Editing a nanobody against a DjlA-domain protein

The starting design is a nanobody that meets its target with all three CDR loops and part of its framework. The target is a co-chaperone DjlA N-terminal domain-containing protein from Rhodobacterales. All structures and outcomes here are computed, and none has been checked by experiment.

Target sequence: MFDRLLSLLRAPAPGATEIPQADARHALGALLVRVAKADGVYLFQEIEEIDHLLASLYDLNVVEAARMRAECEKLEAAMPKTEDLAHILSDTVTRTERDALVQALWQVADADGRRDDTEAQVVMIATRTFGMTLDEATALRR

Starting nanobody, numbered sequentially along the chain: EVQLVESGGGLVQAGGSLRLSCVASGITSFGFFSAWYRQPPGNERDWVATISSTGTYYADSVKGRFTVSRDNAKNTLYLQMNSLEPEDTATYYCWDSSEDIWGQGTLVTVSS

The predicted pose of the binder on its target:
């Protein structure tokens, strides 16, 4: 699943800067944390899923992924509006990258085996900021 | 001890400009992100602008009028505010991703 996302994120054109590639990754991590926290319960299952996603996306070992997640948790806590986090991300990614990022958001939202409306609302706010329709975003949910 | 201290606030007429500074002490460098937030009187804290080593990001309400910058050698974050409007009246806070604390803030009042 994440091999395609990794290939999309790893090969920036040199002069294009894809300026906020690192910025996009931190904004994605902050959104993943927000989804996980949305129902008021931040479970180890979701934490492990976030660390797995970050390790896969950024070719990190388990210690590096946990450190990056800790930075993402600080960013998430400092940005109260989901739209603002999504704004940073939306300025930096292509349409194809958005699909894979939305799939990752749904994977965390569904990680505990529950489909909670509060977690889904966070994902839907982010996808609207990406310019996706409700149908497009929902179709990416398994 | 790590501290963030904002300064440069004050009273300014609409259409005016103001430059805020945030000096970080007790750290060797800023984290990935530094940011400015503001809290209008009686309201919640809102995001204003964020800077990384490679990019800057702005809330729609300030885009084109405000510019965030940072000087890593001086451990100082700046917010240049132009074309100020009464709606920009707020206490402005700086934040850095390596920090668990916020500064005390600096008050900006924009009169019409």
């Amino acid at each position: 699943m994440f091999d395609r996302l990794l290939s999309l994120l790893r090969a920036p054109a040199p002069g294009a800067t894809e300026i906020p590639q690192a910025d996009a990754r931190h904004a994605l991590g902050a959104l993943l944390v927000r989804v996980a926290k949305a129902d008021g319960v931040y479970l180890f299952q979701e934490i492990e899923e976030i660390d797995h996603l970050l390790a896969s996306l950024y070719d990190l070992n388990v210690v590096e992924a946990a450190r990056m997640r800790a930075e993402c948790e600080k960013l998430e806590a400092a940005m109260p509006k989901t739209e603002d986090l999504a704004h940073i991300l939306s300025d930096t990614v292509t349409r194809t990258e958005r699909d894979a990022l939305v799939q990752a958001l749904w994977q965390v939202a569904d990680a505990d085996g529950r489909r909670d409306d509060t977690e889904a609302q966070v994902v839907m706010i982010a996808t609207r900021t990406f310019g996706m329709t409700l149908d497009e975003a929902t179709a990416l949910r398994r | 001890e790590v501290q963030l201290v904002e300064s440069g606030g004050g009273l300014v007429q609409a259409g005016g400009s103001l430059r805020l500074s945030c000096v970080a002490s007790g750290i060797t460098s800023f984290g990935f992100f530094s940011a400015w937030y503001r809290q209008p009187p009686g309201n919640e804290r809102d995001w204003v602008a964020t800077i990384s080593s490679t990019g800057t990001y702005y809330a729609d309400s300030v885009k084109g009028r405000f510019t965030v910058s940072r000087d890593n050698a001086k451990n100082t974050l700046y917010l240049q505010m132009n074309s100020l409007e009464p709606e920009d009246t707020a206490t402005y806070y700086c934040w850095d991703s390596s920090e668990d604390i916020w500064g005390q803030g600096t008050l900006v009042t924009v009169s019409s």

In CDR1, F32 and F33 rest on the target's H26, with F33 also reaching D23 and L75. In CDR2, S52, T54 and Y57 hydrogen-bond to the target's D23. W95 in CDR3 lies against the target's K74, L75 and A78, while framework residues Y37, W47 and W102 cover A78, M79 and D84 between them. Each mutant is made from the incumbent, the best design so far, and compared with it.

T54F is expected to reduce affinity. The CDR2 threonine hydrogen-bonds to the target's D23 and to the backbone of I19, and the mutant has no reliable pose. Phenylalanine has no hydroxyl to offer these partners, which may explain the loss.

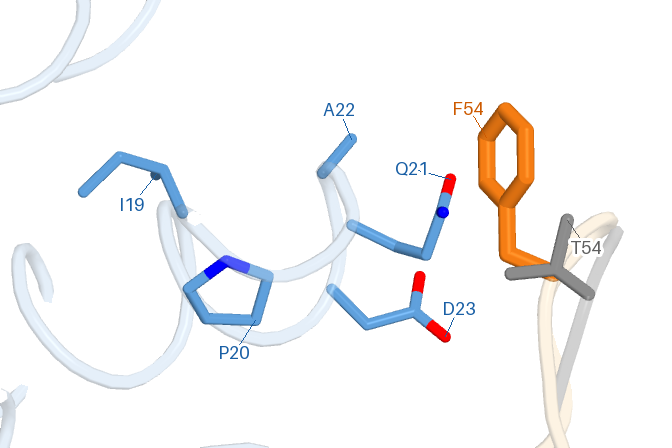
T54F near target residues I19 to D23, with the old side chain gray, the new one orange and the target blue. Throughout, dashed lines are the polar contacts of just the one model drawn; the text follows the consensus of the predictions, so the two can differ.

F32L+G55N+S98F underperforms badly in silico. It takes the aromatic ring off the target's H26 and enlarges two residues that only graze D23 and K74. The model cannot place this mutant with confidence, and no single edit can be blamed.

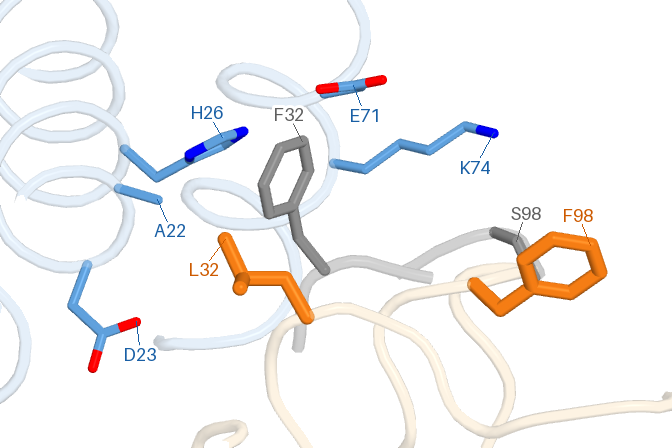
F32L and S98F with the target's D23, H26 and K74.

With F32R, predicted binding is improved. The phenylalanine lay against the target's H26. Arginine keeps that contact, extends to A22 and forms a salt bridge with D23. Its long chain seems to replace the ring's packing while bringing a positive charge to the carboxylate. This mutant becomes the incumbent.

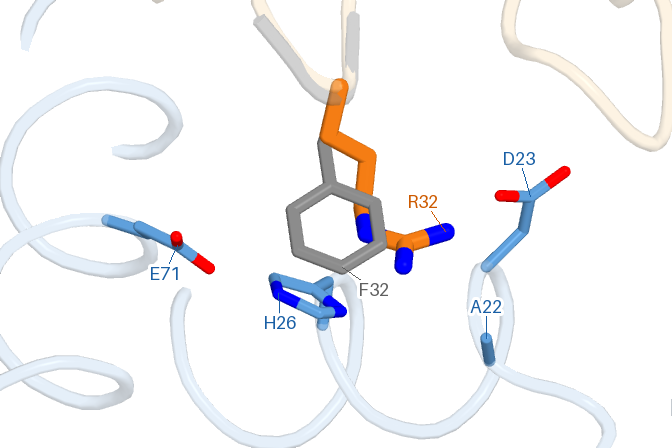
F32R with the target's A22, D23 and H26.

T50N is computed to be highly unfavorable. The CDR2 threonine only brushes the target's I88, and the mutant yields no dependable pose. Asparagine may be too polar beside an isoleucine, though so light a contact hardly explains so large a drop.

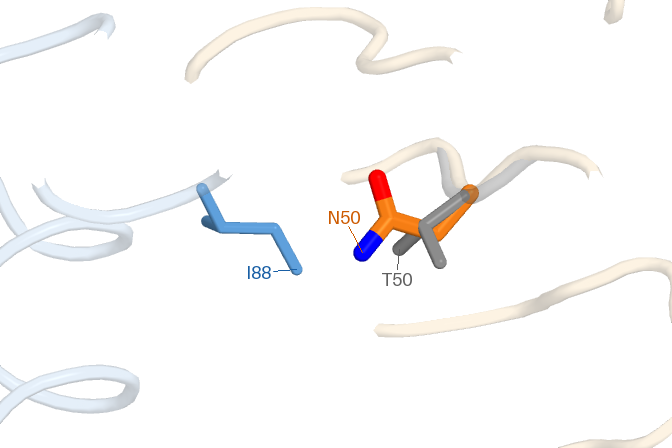
T50N overlaid on the incumbent's pose, beside the target's I88.

W95Q+S98W+D100Y is far inferior by the score. In the incumbent's CDR3, W95 spans the target's K74, L75 and A78, while D100 leans on K74 and S98 just reaches it. No convincing complex emerges. Losing the broad ring at 95 is a plausible cause, but the two new aromatics could also contribute.

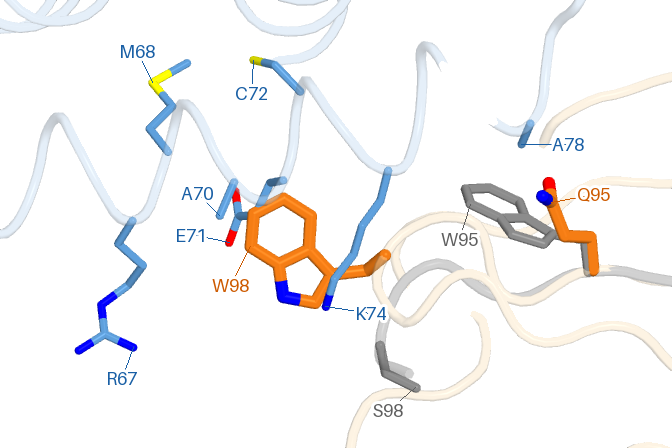
W95Q and S98W overlaid on the incumbent's pose, near the target's E71, K74 and A78.

T54F, now alongside R32, is expected to reduce affinity sharply. This time there is a pose to inspect: the ring settles against the target's P20 and A22, giving up threonine's hydrogen bond to D23. The R32 salt bridge also disappears, as does Y57's contact with the target's D91. The new nonpolar packing appears to be poor compensation for disturbing the network around D23.

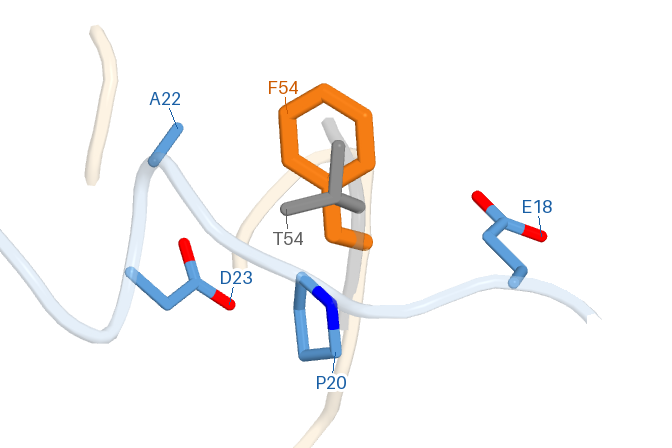
T54F with the target's P20, A22 and D23.

With Y57D, predicted binding is greatly reduced. The CDR2 tyrosine hydrogen-bonds to the target's D23 and, in the incumbent, lies against I88, D91 and T92. The mutant finds no clear placement. Aspartate probably fails twice over, being too short to cover that surface and negative near the target's own acids.

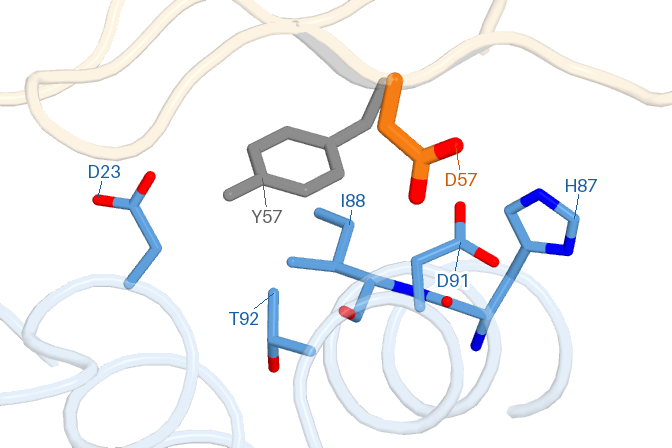
Y57D overlaid on the incumbent's pose, with the target's D23, I88, D91 and T92.

R32G underperforms by a wide margin in silico, leaving the pose uncertain. Glycine removes the side chain that bridged to the target's D23 and covered A22 and H26. It may also make CDR1 more flexible.

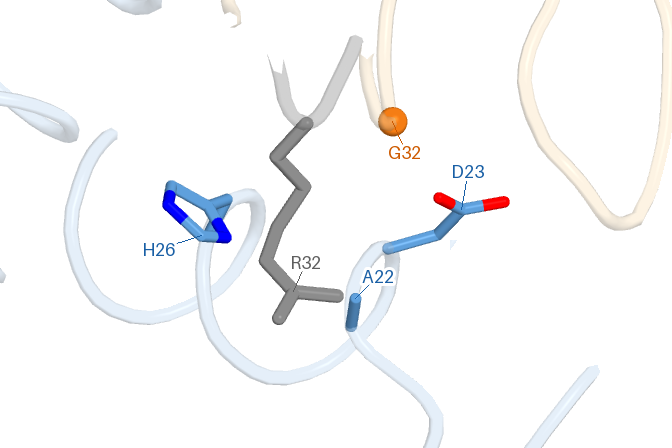
R32G with the target's A22, D23 and H26.

R32Q+T54K+S98Y is computed to be strongly unfavorable, with no trustworthy pose. Glutamine cannot keep the salt bridge to the target's D23, lysine replaces a hydroxyl bonded to the same residue, and tyrosine adds bulk near K74. Their separate effects are unknown, but moving the positive charge from 32 to 54 does not suffice in this combination.

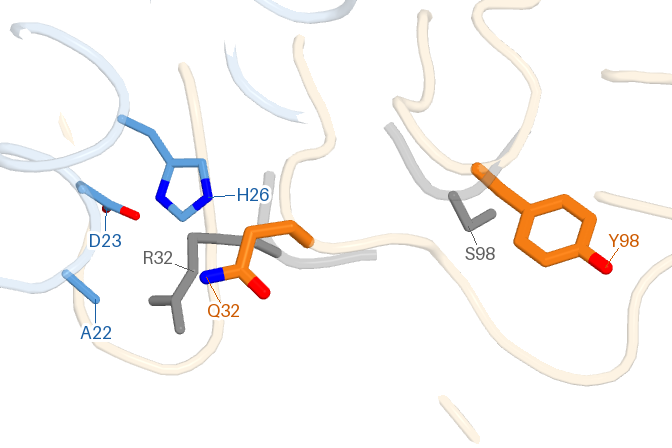
R32Q and S98Y, with the target's A22, D23 and H26.

G55I is much inferior by the score. The CDR2 glycine sits at the edge of contact with the target's D23, and the isoleucine mutant has no settled pose. A branched side chain may crowd the site or disfavor a backbone shape that glycine adopts easily.

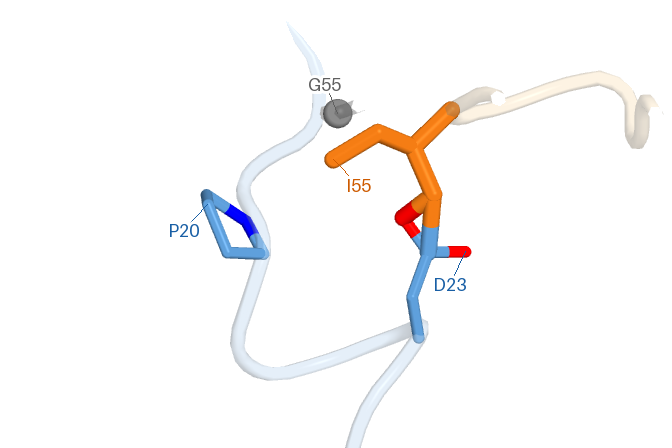
G55I with the target's P20 and D23.

R32E is expected to reduce affinity severely, and the model offers no firm pose. The edit reverses the charge that paired with the target's D23, so repulsion is a likely contributor.

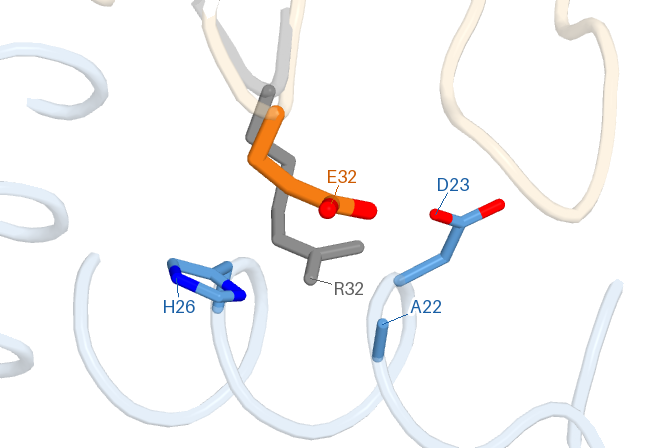
R32E with the target's A22, D23 and H26.

For F33L+S52G+D100L, predicted binding is heavily reduced. The edits remove a ring lying on the target's D23, H26 and L75, a hydroxyl bonded to D23, and a polar side chain against K74. Any of these could matter, and no reliable pose remains to help separate them.

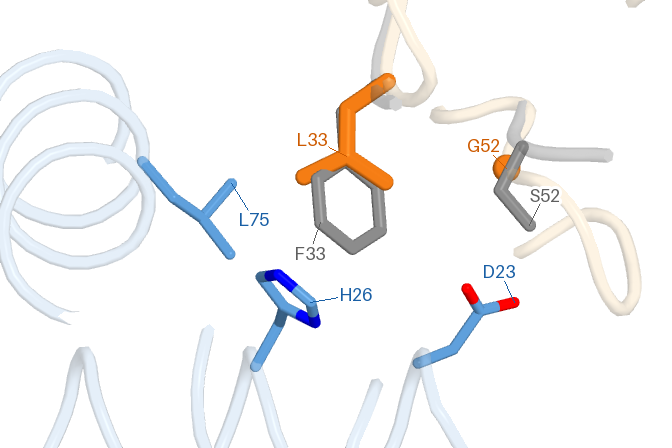
F33L and S52G overlaid on the incumbent's pose, with the target's D23, H26 and L75.

G55R falls far behind the incumbent in silico. Arginine might seem a natural partner for the target's nearby D23, yet the mutant cannot be placed reliably. Together with the isoleucine result, this suggests that position 55 needs glycine's small size or backbone freedom more than a complementary charge.

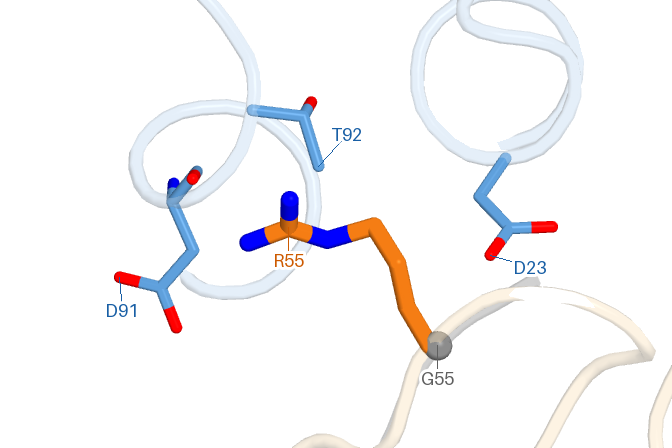
G55R overlaid on the incumbent's pose, with the target's D23, D91 and T92.

Y57V+S97T+S98L is computed to be very unfavorable, and its pose is unresolved. Valine lacks both the hydroxyl that bonds to the target's D23 and the ring that reaches I88, D91 and T92. That is a plausible explanation, although the two CDR3 serines skimming K74 change at the same time.

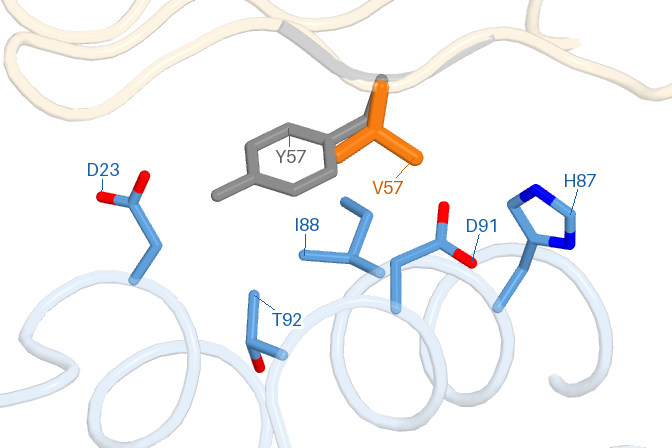
Y57V overlaid on the incumbent's pose, with the target's D23, I88, D91 and T92.

Y57R is markedly inferior by the score, with no credible pose. Arginine could in principle pair with the target's D23 or D91, but it does not stand in for tyrosine. Since both charges fare poorly here, the site probably depends on a flat ring against I88 that also holds a hydroxyl toward D23.

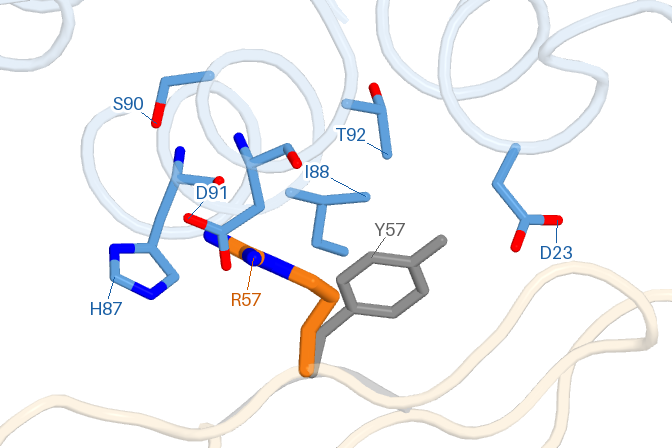
Y57R overlaid on the incumbent's pose, with the target's D23, I88, D91 and T92.

S52Y+G55Y+S98Q is expected to reduce affinity drastically. Two large rings replace the serine bonded to the target's D23 and the glycine beside it, while a longer side chain arrives near K74. The complex is left poorly defined. Crowding in CDR2 is a reasonable guess, though no edit is isolated.

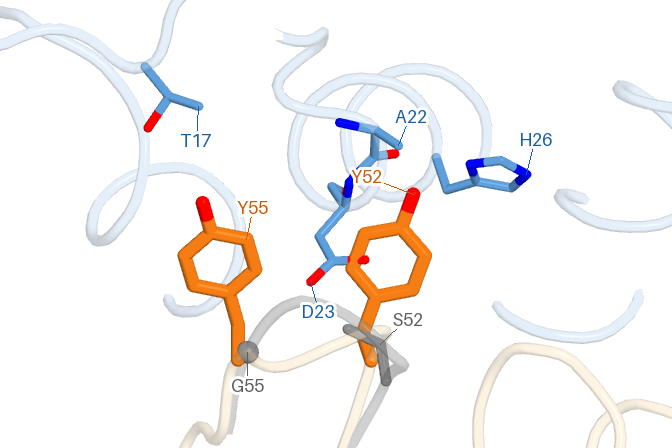
S52Y and G55Y overlaid on the incumbent's pose, near the target's A22, D23 and H26.

R32Y+F33W+D100N outperforms the incumbent in silico. Y32 gives up arginine's salt bridge and its contact with the target's A22, but hydrogen-bonds to both the side chain and backbone of D23 while resting on H26. W33 covers the same D23, H26 and L75 as phenylalanine with a larger ring, and N100 stays against K74 without the negative charge. The gain belongs to the set, but it shows that position 32 need not be positive. All three edits are kept.

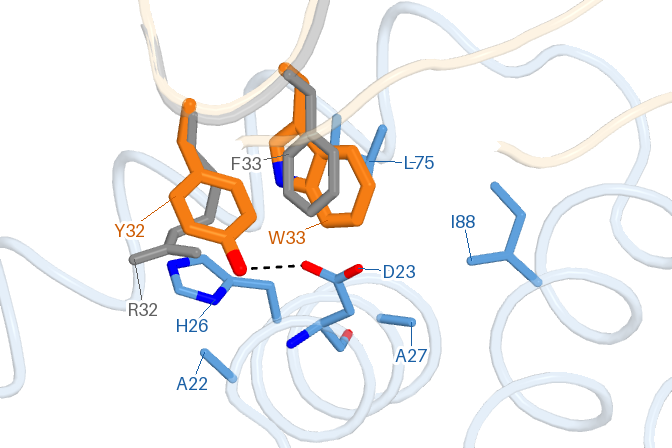
R32Y and F33W with the target's D23, H26 and L75.

This last mutant is the best overall. It differs from the start by F32Y+F33W+D100N and is far superior to it by the score, although the predicted interface is only moderately confident.

Final nanobody: EVQLVESGGGLVQAGGSLRLSCVASGITSFGYWSAWYRQPPGNERDWVATISSTGTYYADSVKGRFTVSRDNAKNTLYLQMNSLEPEDTATYYCWDSSENIWGQGTLVTVSS

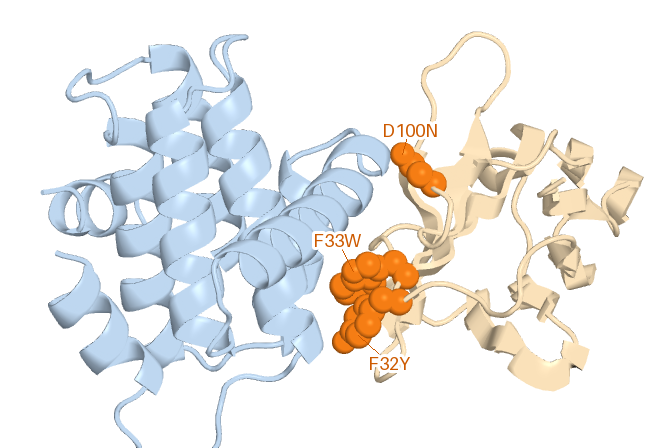
The final complex, with the target pale blue, the nanobody pale orange and the side chains that differ from the start as orange spheres.

The predictions favor a binder that surrounds the target's D23 with hydrogen-bond donors. In the final design these are the hydroxyls of Y32, S52, T54 and Y57, plus the backbone of G55. Position 32 does best with a large side chain that both covers H26 and bonds to D23, as arginine and tyrosine do. Position 33 suits an aromatic against H26 and L75, and position 57 favors tyrosine lying across I88, D91 and T92.

The rest of the modelled interface rests on W95 against the target's K74, L75 and A78, with S97 and N100 also meeting K74, and T50 on I88. In the framework, Y37 and W102 meet A78, W47 covers M79, D84 and I88, and D46 forms a salt bridge with K81. These framework positions were never edited, so their preferences are untested.

The predictions argue against glycine or an acid at 32, asparagine at 50, phenylalanine at 54, a bulky side chain at 55, and either charge in place of Y57. Changes at 52, 95, 97 and 98 appear only in unfavorable combinations, which is weaker evidence. A light contact is no promise of spare room: both T50 and G55 look peripheral, yet every replacement tried there comes with much weaker predicted binding.